# Fitting a nanobody to the strand and helices of a RelE/ParE toxin

The surface this nanobody covered was made of a strand near the target's N-terminus, the short loop after it and the adjoining helices, which carried both hydrophobic and acidic side chains. The target was a RelE/ParE family toxin from a type II toxin-antitoxin system of Clostridia. All the structures and effects on binding described here came from structure prediction, and none was measured in a laboratory.

Target sequence: MDELQIVYTTEAMQDILAISDYYFDKVGESAALRAVDALQNHIDKLMRFPRMGEEHPDEYLKALNFRKLVHDNHIVIYRVDTEKVIIERIVWASSNYPELFQQGTPAL

Starting nanobody: EVQLVESGGRLVRTGGSLRLSCAASGFTFSNYYMGWFRQAPGKEREVVAAIRTSRGGTWHADFVKGRFTISRDNAKNTVYLQMNSLKPEDTAVYYCAAALFLLSLLRQGPDVYWGQGTQVTVSS

Predicted structure:
């Protein structure tokens, strides 16, 4: 089986930038670069193992066929399409992130 | 010693397609993030798409909404931008860029390498 293409949504890319800014402010540039690199290396495994993350336990996200991959303090919310793995959001594990996906509900 | 050479820009009609190429040399291609940027006259340069060359993870700006696709061929040290359903507002100089870090690339930091650009003109 060929590897699936990893595709980031704009929201997921903005999430990566926010994560980078957090580590930059708290620890420094080197820590921010390493954190983003490690996160993306973990996500890249989905190219070959798209089902390694679990089905999302939230009823709404599960109905949308979303899966989650836990990486350190973050949860990668993604779904699998025909030839793509679509990275939808990358959220803090401690957040109320399911509300990000419901209409009119404030995130976190 | 680092060189990024864009090619493929030309005049096309609205609705047409075009593929841009960026040949890279002078660095280990698979260690870099690559991207396409564009700059229309009087506007700031903006990111169009980015790719992590090692494993091929991609991102595309919302304004191209599935019309453009970034890809790479690591054997040729080349990144491509397939541009479909072209519109007059896509008229710009398109630049290839490379950086070791995604943050540097997206924020157009001083450690980003740039090509000289290739002109794309979309006529009505």
């Amino acid at each position: 089986m060929d590897e699936l293409q990893i595709v980031y949504t704009t929201e997921a890319m903005q999430d990566i930038l926010a994560i980078s800014d957090y580590y930059f402010d708290k620890v420094g540039e080197s820590a921010a670069l390493r954190a983003v690199d490690a996160l993306q290396n973990h996500i890249d495994k989905l190219m070959r193992f798209p089902r390694m993350g679990e089905e999302h336990p939230d009823e709404y996200l599960k109905a949308l066929n979303f899966r989650k991959l836990v990486h350190d303090n973050h949860i990668v919310i993604y779904r699998v399409d025909t030839e793509k793995v679509i990275i939808e959001r990358i959220v803090w594990a401690s957040s109320n992130y399911p509300e990000l996906f419901q209409q009119g509900t404030p995130a976190l | 010693e680092v060189q990024l050479v864009e090619s493929g820009g030309r005049l096309v009609r609205t609705g047409g397609s075009l593929r841009l190429s960026c040949a890279a040399s002078g660095f280990t291609f698979s260690n870099y993030y690559m991207g396409w940027f564009r700059q229309a006259p009087g506007k700031e340069r903006e990111v169009v798409a980015a790719i992590r060359t090692s494993r091929g993870g991609t991102w595309h700006a919302d304004f191209v909404k599935g019309r453009f696709t970034i890809s790479r061929d690591n054997a040729k040290n080349t990144v491509y931008l397939q541009m479909n359903s072209l519109k007059p507002e896509d008229t710009a100089v398109y630049y290839c860029a490379a950086a070791l870090f995604l943050l540097s690339l997206l924020r157009q930091g001083p450690d980003v390498y740039w090509g000289q650009g290739t002109q794309v003109t979309v006529s009505s």

Residues are numbered sequentially along each chain, without an antibody numbering scheme. Each mutant was made from the best design so far, the incumbent, and compared with it. Mutations were always in the nanobody and were carried forward only when the mutant scored higher.

## CDR2 and neighbouring CDR1

Glutamine in place of Trp59 scored far below the starting design. This CDR2 tryptophan had rested against the target's Tyr8 and Met13 while hydrogen bonding to its Thr10. The mutant could not be placed on the target with confidence. Glutamine can form hydrogen bonds too, so the likelier loss was the broad indole ring, which suits aromatic and methionine neighbours.

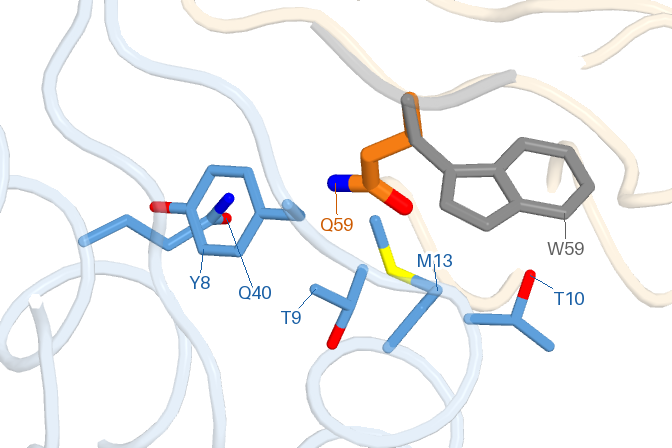
Glutamine (orange) in place of Trp59 (gray), laid onto the earlier pose, with target residues Tyr8, Thr10 and Met13 in blue. In every panel, a dashed line is a polar contact in that particular model; the text follows the consensus of the predictions, so the two can differ.

Lysine in place of Gly56 was disfavored by the calculation. The glycine, also in CDR2, had only grazed the target's Ile6, and the mutant gave no reliable binding geometry. So light a contact did not explain the result, though the loop may have needed glycine's small size or backbone freedom.

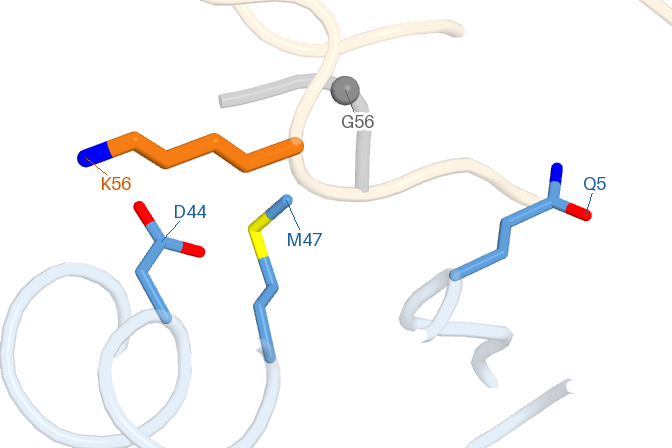
Lysine in place of Gly56, near target residues Gln5, Asp44 and Met47.

With serine in place of Tyr33, the mutant scored far above the starting design and became the incumbent. The CDR1 tyrosine had leaned on the target's Gln40 and hydrogen bonded to it, whereas serine made no lasting contact. The gains appeared elsewhere: the binder's Arg52 picked up a hydrogen bond to Gln40, and its Phe101 and Leu103 settled against target Asp37 and Leu33, respectively. Removing the ring probably let the neighbouring loops seat better, which suggested that a residue can make a respectable contact and still be in the way.

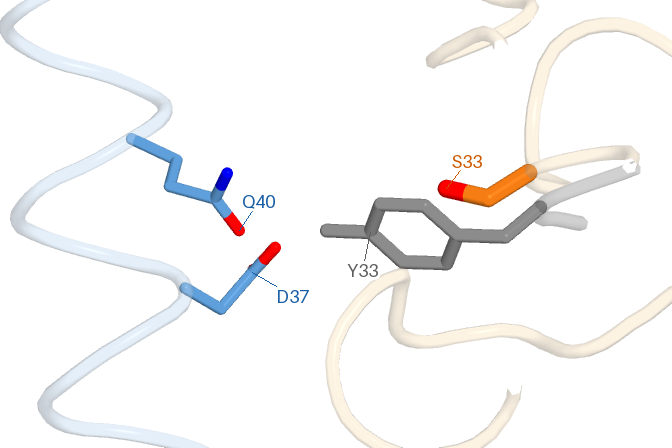
Serine in place of Tyr33, with target residues Asp37 and Gln40.

## Across the three binding loops

Tryptophan in place of Thr58, together with isoleucine in place of Arg107, scored far below the Ser33 incumbent. In CDR2, position 58 kept its backbone hydrogen bonds to the target's Ile6 and Tyr8, and the new ring lay against target Val7. In CDR3, Arg107 had formed a salt bridge with target Asp21, hydrogen bonded to Ser20 and rested on Phe24, while isoleucine merely brushed target Leu17. The binder's Leu102 also lost contact with target Met13. Losing the arginine was a plausible cause, although this mutant could not separate the two mutations.

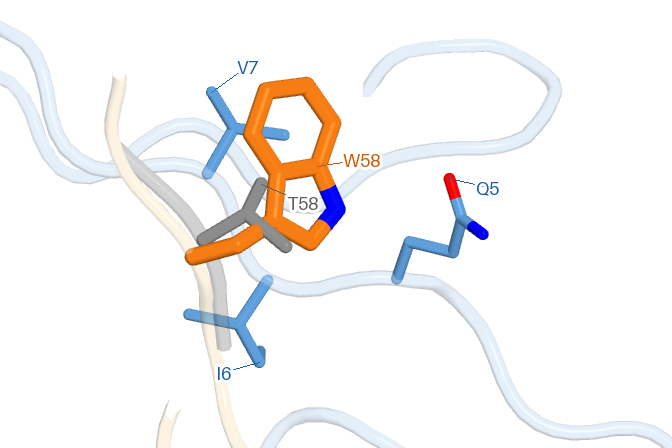
Tryptophan in place of Thr58, beside target residues Gln5, Ile6 and Val7.

The calculation disfavored aspartate in place of Phe29. Neither residue at this CDR1 position held a contact with the target, so the interface offered no explanation. A phenylalanine here commonly tucks into a nanobody's own core, and a charge may have unsettled the loop.

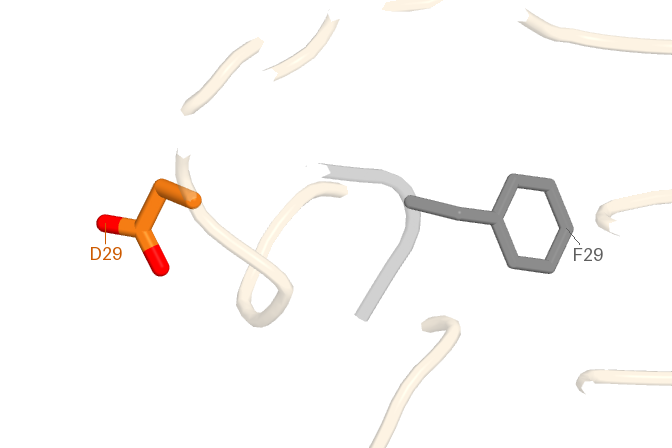
Aspartate in place of Phe29, with the old binder laid onto the new pose and no target residue near enough to draw.

A mutant with isoleucine in place of Gly57 and lysine in place of Leu106 scored far below the incumbent. Gly57 in CDR2 had sat just within reach of the target's Ile6 and Tyr8, and Leu106 in CDR3 had covered its Met13 and Leu17. No dependable pose emerged for the mutant. A branched side chain might have crowded the strand, and a charge would have suited the hydrophobic helix patch poorly. Either or both could have been responsible.

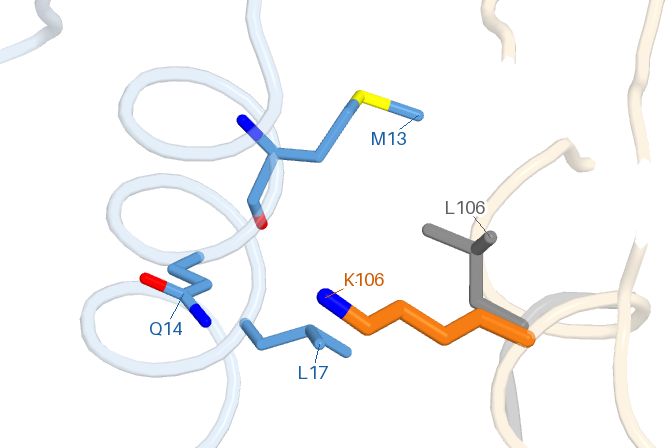
Lysine in place of Leu106, laid onto the earlier pose, with target residues Met13, Gln14 and Leu17.

Tyrosine in place of Arg52, paired with lysine in place of Leu102, was strongly disfavored. From CDR2, Arg52 had made salt bridges to the target's Asp37 and Asp44 and hydrogen bonds to its Gln40 and Asn41, while Leu102 in CDR3 had lain against target Met13. In the mutant they roughly traded roles. Tyr52 met the target's Tyr8 and Met13, and Lys102 engaged its Asp37, Gln40 and Asn41. The binder's Thr58 even gained a hydrogen bond to target Gln5. Lysine did not take over the bridge to Asp44, however, and its amine was probably a poor substitute for arginine's broad guanidinium group.

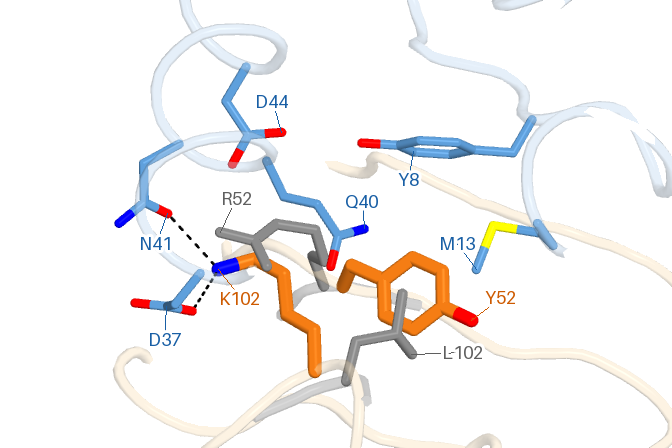
Tyrosine in place of Arg52 and lysine in place of Leu102, among target residues Tyr8, Met13, Asp37, Gln40, Asn41 and Asp44.

Arginine in place of Gly57 scored far below the incumbent. Where glycine had skimmed the target's Ile6 and Tyr8, the mutant had no trustworthy placement. This time position 57 had changed alone, which strengthened the suspicion that there was little room beside the strand.

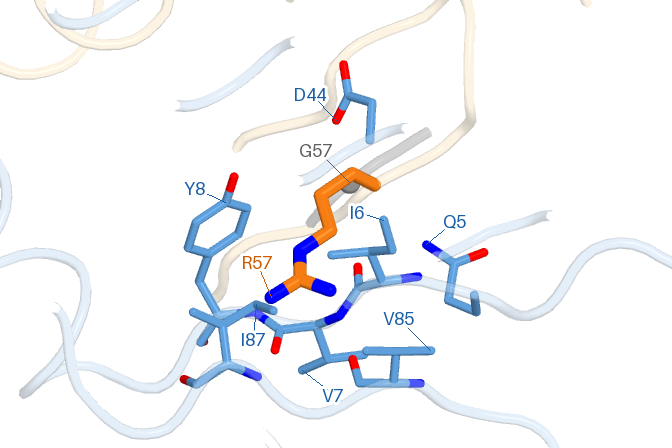
Arginine in place of Gly57, laid onto the earlier pose, with target residues including Ile6, Tyr8 and Asp44.

In CDR3, tryptophan in place of Ser104 was disfavored by the calculation. Serine had hardly reached the target's Leu33, and tryptophan made proper contact with it, so the contacts alone did not account for the drop. Perhaps the added packing was too little to pay for accommodating a large ring.

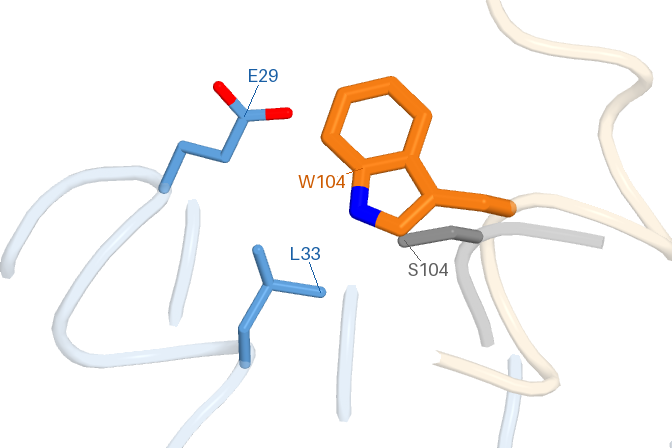
Tryptophan in place of Ser104, near target residues Glu29 and Leu33.

## The target's strand and the helices beside it

The calculation strongly disfavored leucine in place of Gly57. Glycine's light contact with target Ile6 and Tyr8 again gave way to an uncertain pose. Leucine is uncharged and would ordinarily suit such neighbours, so bulk was the simplest explanation covering leucine, arginine and isoleucine alike.

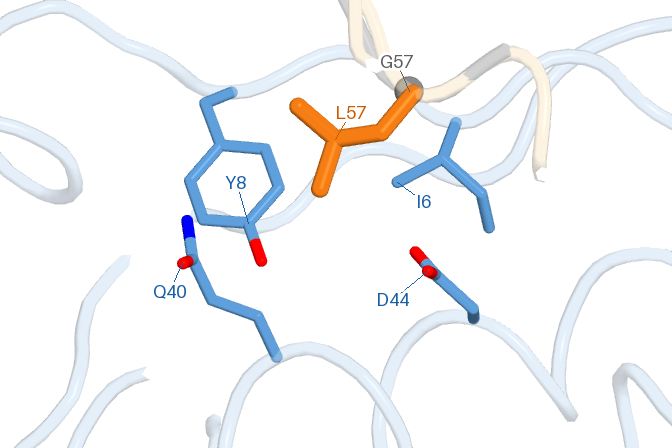
Leucine in place of Gly57, with target residues Ile6, Tyr8, Gln40 and Asp44.

Aspartate in place of Gly56 scored below the incumbent. Like the glycine, it made only glancing contact with the target's Gln5 and Ile6, now extended to Met47. Further along, the binder's Trp59 gained packing against target Thr10, but its framework residue Asp62 ended up close to the like charge of target Glu11. That repulsion may have contributed. Since lysine had also lost at position 56, a preference for glycine itself fitted better than a preference about charge.

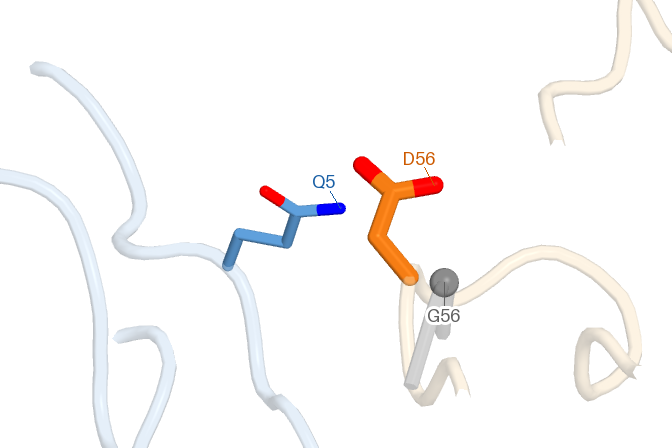
Aspartate in place of Gly56, next to target residue Gln5.

Combining glutamine in place of Arg52 with leucine in place of Arg107 gave a mutant that scored far below the incumbent. The arginines had supplied the salt bridges to the target's Asp37, Asp44 and Asp21, and without them no convincing complex was predicted. Neutral replacements presumably left those acids without good partners, though the share owed to each mutation remained unknown.

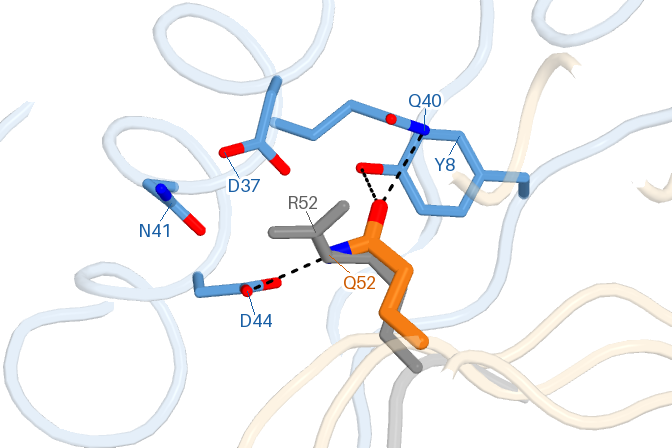
Glutamine in place of Arg52, with target residues Tyr8, Asp37, Gln40, Asn41 and Asp44.

Phenylalanine in place of Thr58 was disfavored. The backbone hydrogen bonds to target Ile6 and Tyr8 survived, and the ring added packing along the target's Gln5, Ile6 and Val7, so no lost contact explained the outcome. Threonine is branched at its beta carbon and suits an extended backbone. It may have supported this strand pairing better than either phenylalanine or the earlier tryptophan.

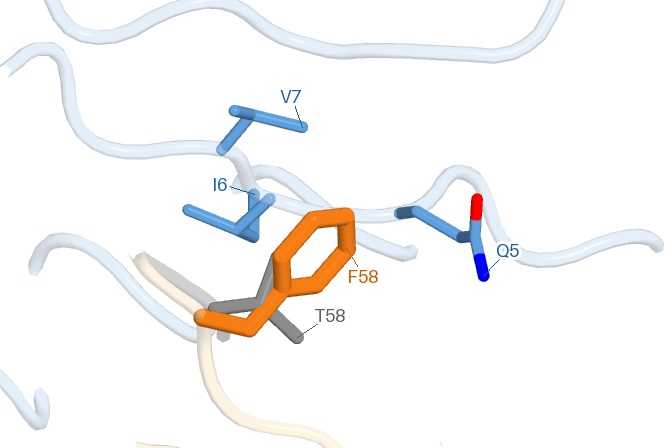
Phenylalanine in place of Thr58, alongside target residues Gln5, Ile6 and Val7.

Alanine in place of Gly57, together with threonine in place of Leu103, scored above the incumbent, and both mutations were carried forward with Ser33. Alanine nestled against the target's Ile6 and Tyr8, which glycine had scarcely reached. In CDR3, Leu103 had contacted target Ser20, Phe24, Leu33 and Val36, whereas the smaller threonine rested on target Leu17. A methyl group may have filled a gap too tight for larger side chains, or a slimmer CDR3 may have fitted the helices better. Neither mutation was tested alone, so the credit belonged to the pair.

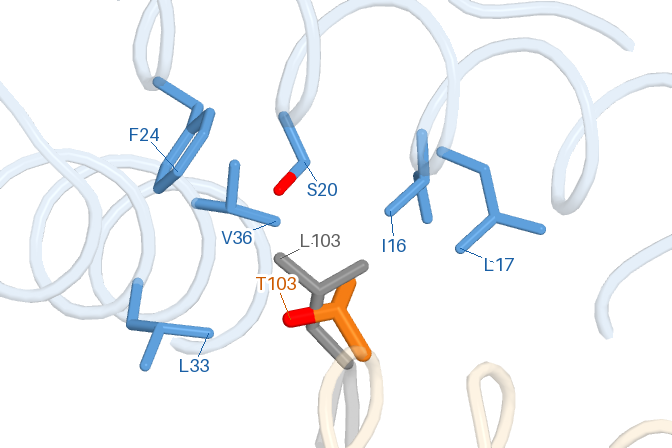
Threonine in place of Leu103, among target residues Leu17, Ser20, Phe24, Leu33 and Val36.

Phenylalanine in place of Ala57 scored far below this new incumbent. Alanine had fitted against target Ile6 and Tyr8, but with the ring present the nanobody's position became uncertain. This agreed with a shallow space at position 57, where a large group would probably push the paired backbones apart.

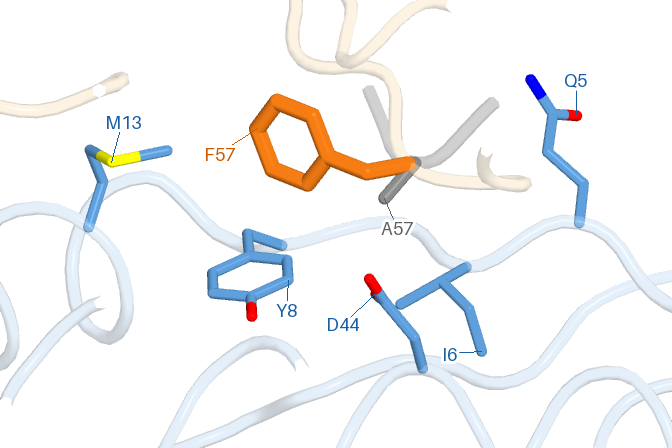
Phenylalanine in place of Ala57, with target residues including Ile6, Tyr8 and Met13.

## The helix face around the target's Asp37

The calculation favored lysine in place of Thr53, and this mutant became the incumbent. The CDR2 threonine had made no consistent contact with the target, while lysine reached its Asp37 and formed a salt bridge. Nearby, the binder's Arg55 gave up packing against target Asp44 and gained a salt bridge to target Glu3. A long, positive side chain likely suited this acidic surface, and it went into a position with no contact of its own to lose.

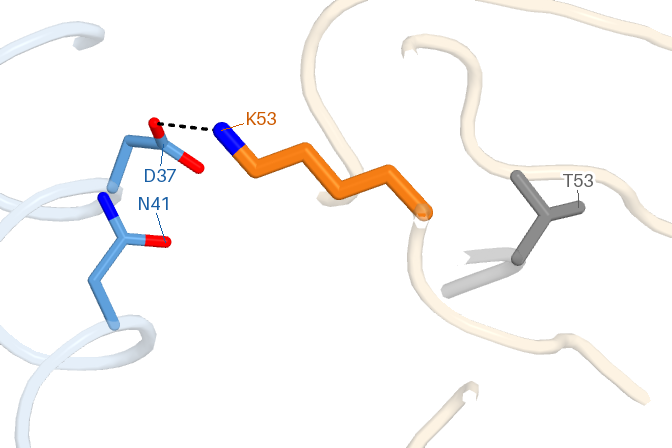
Lysine in place of Thr53, with target residues Asp37 and Asn41.

Glutamate in place of Phe101, along with methionine in place of Thr103, scored below the incumbent. In CDR3, Phe101 had lain across the target's Leu33, Arg34 and Asp37. Glutamate still touched Leu33 and Asp37, but brought a negative charge close to that aspartate. Methionine extended position 103 from target Leu17 to Ile16, Ser20 and Val36 as well. The binder's Asp62 also gained packing against target Thr10, and its Arg107 a hydrogen bond to target Ser20. Repulsion may have outweighed these additions, or renewed bulk at position 103 may itself have been a cost.

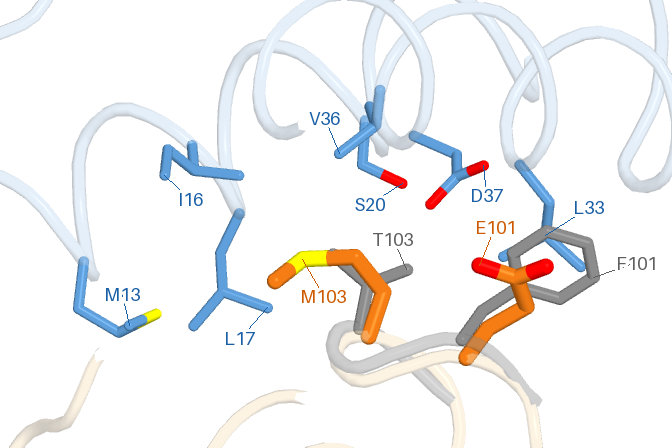
Methionine in place of Thr103 and glutamate in place of Phe101, with target residues including Ile16, Leu17, Ser20, Leu33, Val36 and Asp37.

## The interface as a whole

The best design carried serine in place of Tyr33, lysine in place of Thr53, alanine in place of Gly57 and threonine in place of Leu103. It scored far above the starting nanobody, and its interface was predicted with confidence.

Final nanobody: EVQLVESGGRLVRTGGSLRLSCAASGFTFSNYSMGWFRQAPGKEREVVAAIRKSRGATWHADFVKGRFTISRDNAKNTVYLQMNSLKPEDTAVYYCAAALFLTSLLRQGPDVYWGQGTQVTVSS

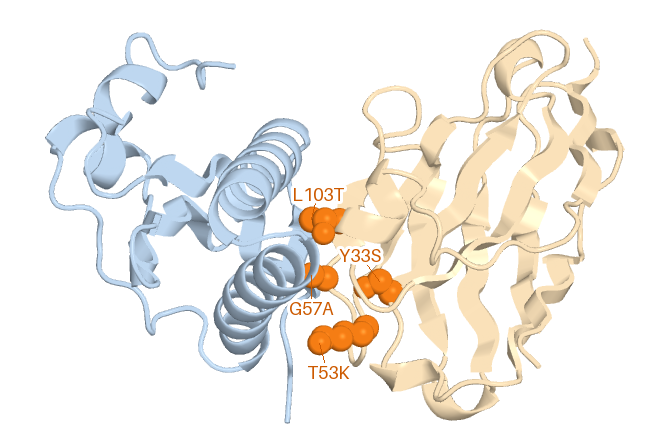
The final complex, with the target in pale blue, the nanobody in pale orange and the side chains that differ from the start as orange spheres.

The predictions favored a binder whose CDR2 paired with the target's Ile6 and Tyr8 through the backbone of Thr58. Around that pairing they preferred glycine at 56, a residue as small as alanine at 57, and tryptophan at 59 over target Tyr8 and Met13. They also favored positive side chains facing the target's acids: Arg52 at Asp37 and Asp44, Lys53 at Asp37, Arg55 at Glu3 and Arg107 at Asp21. In the preferred CDR3, hydrophobic Phe101, Leu102 and Leu106 covered target Leu33, Met13 and Leu17, with a compact threonine at 103, although the evidence for these positions and for both Arg52 and Arg107 came from paired mutations. In CDR1, a small serine was much preferred to tyrosine at 33.

The calculation disfavored bulk at binder positions 56 to 58 and at 104, loss of the ring at 59, and an acid at 29. It also went against mutants that removed Arg52 or Arg107 or put charges into CDR3's hydrophobic positions. On this surface, matching charge and leaving the loops room to seat were better guides to predicted binding than adding contacts with larger side chains.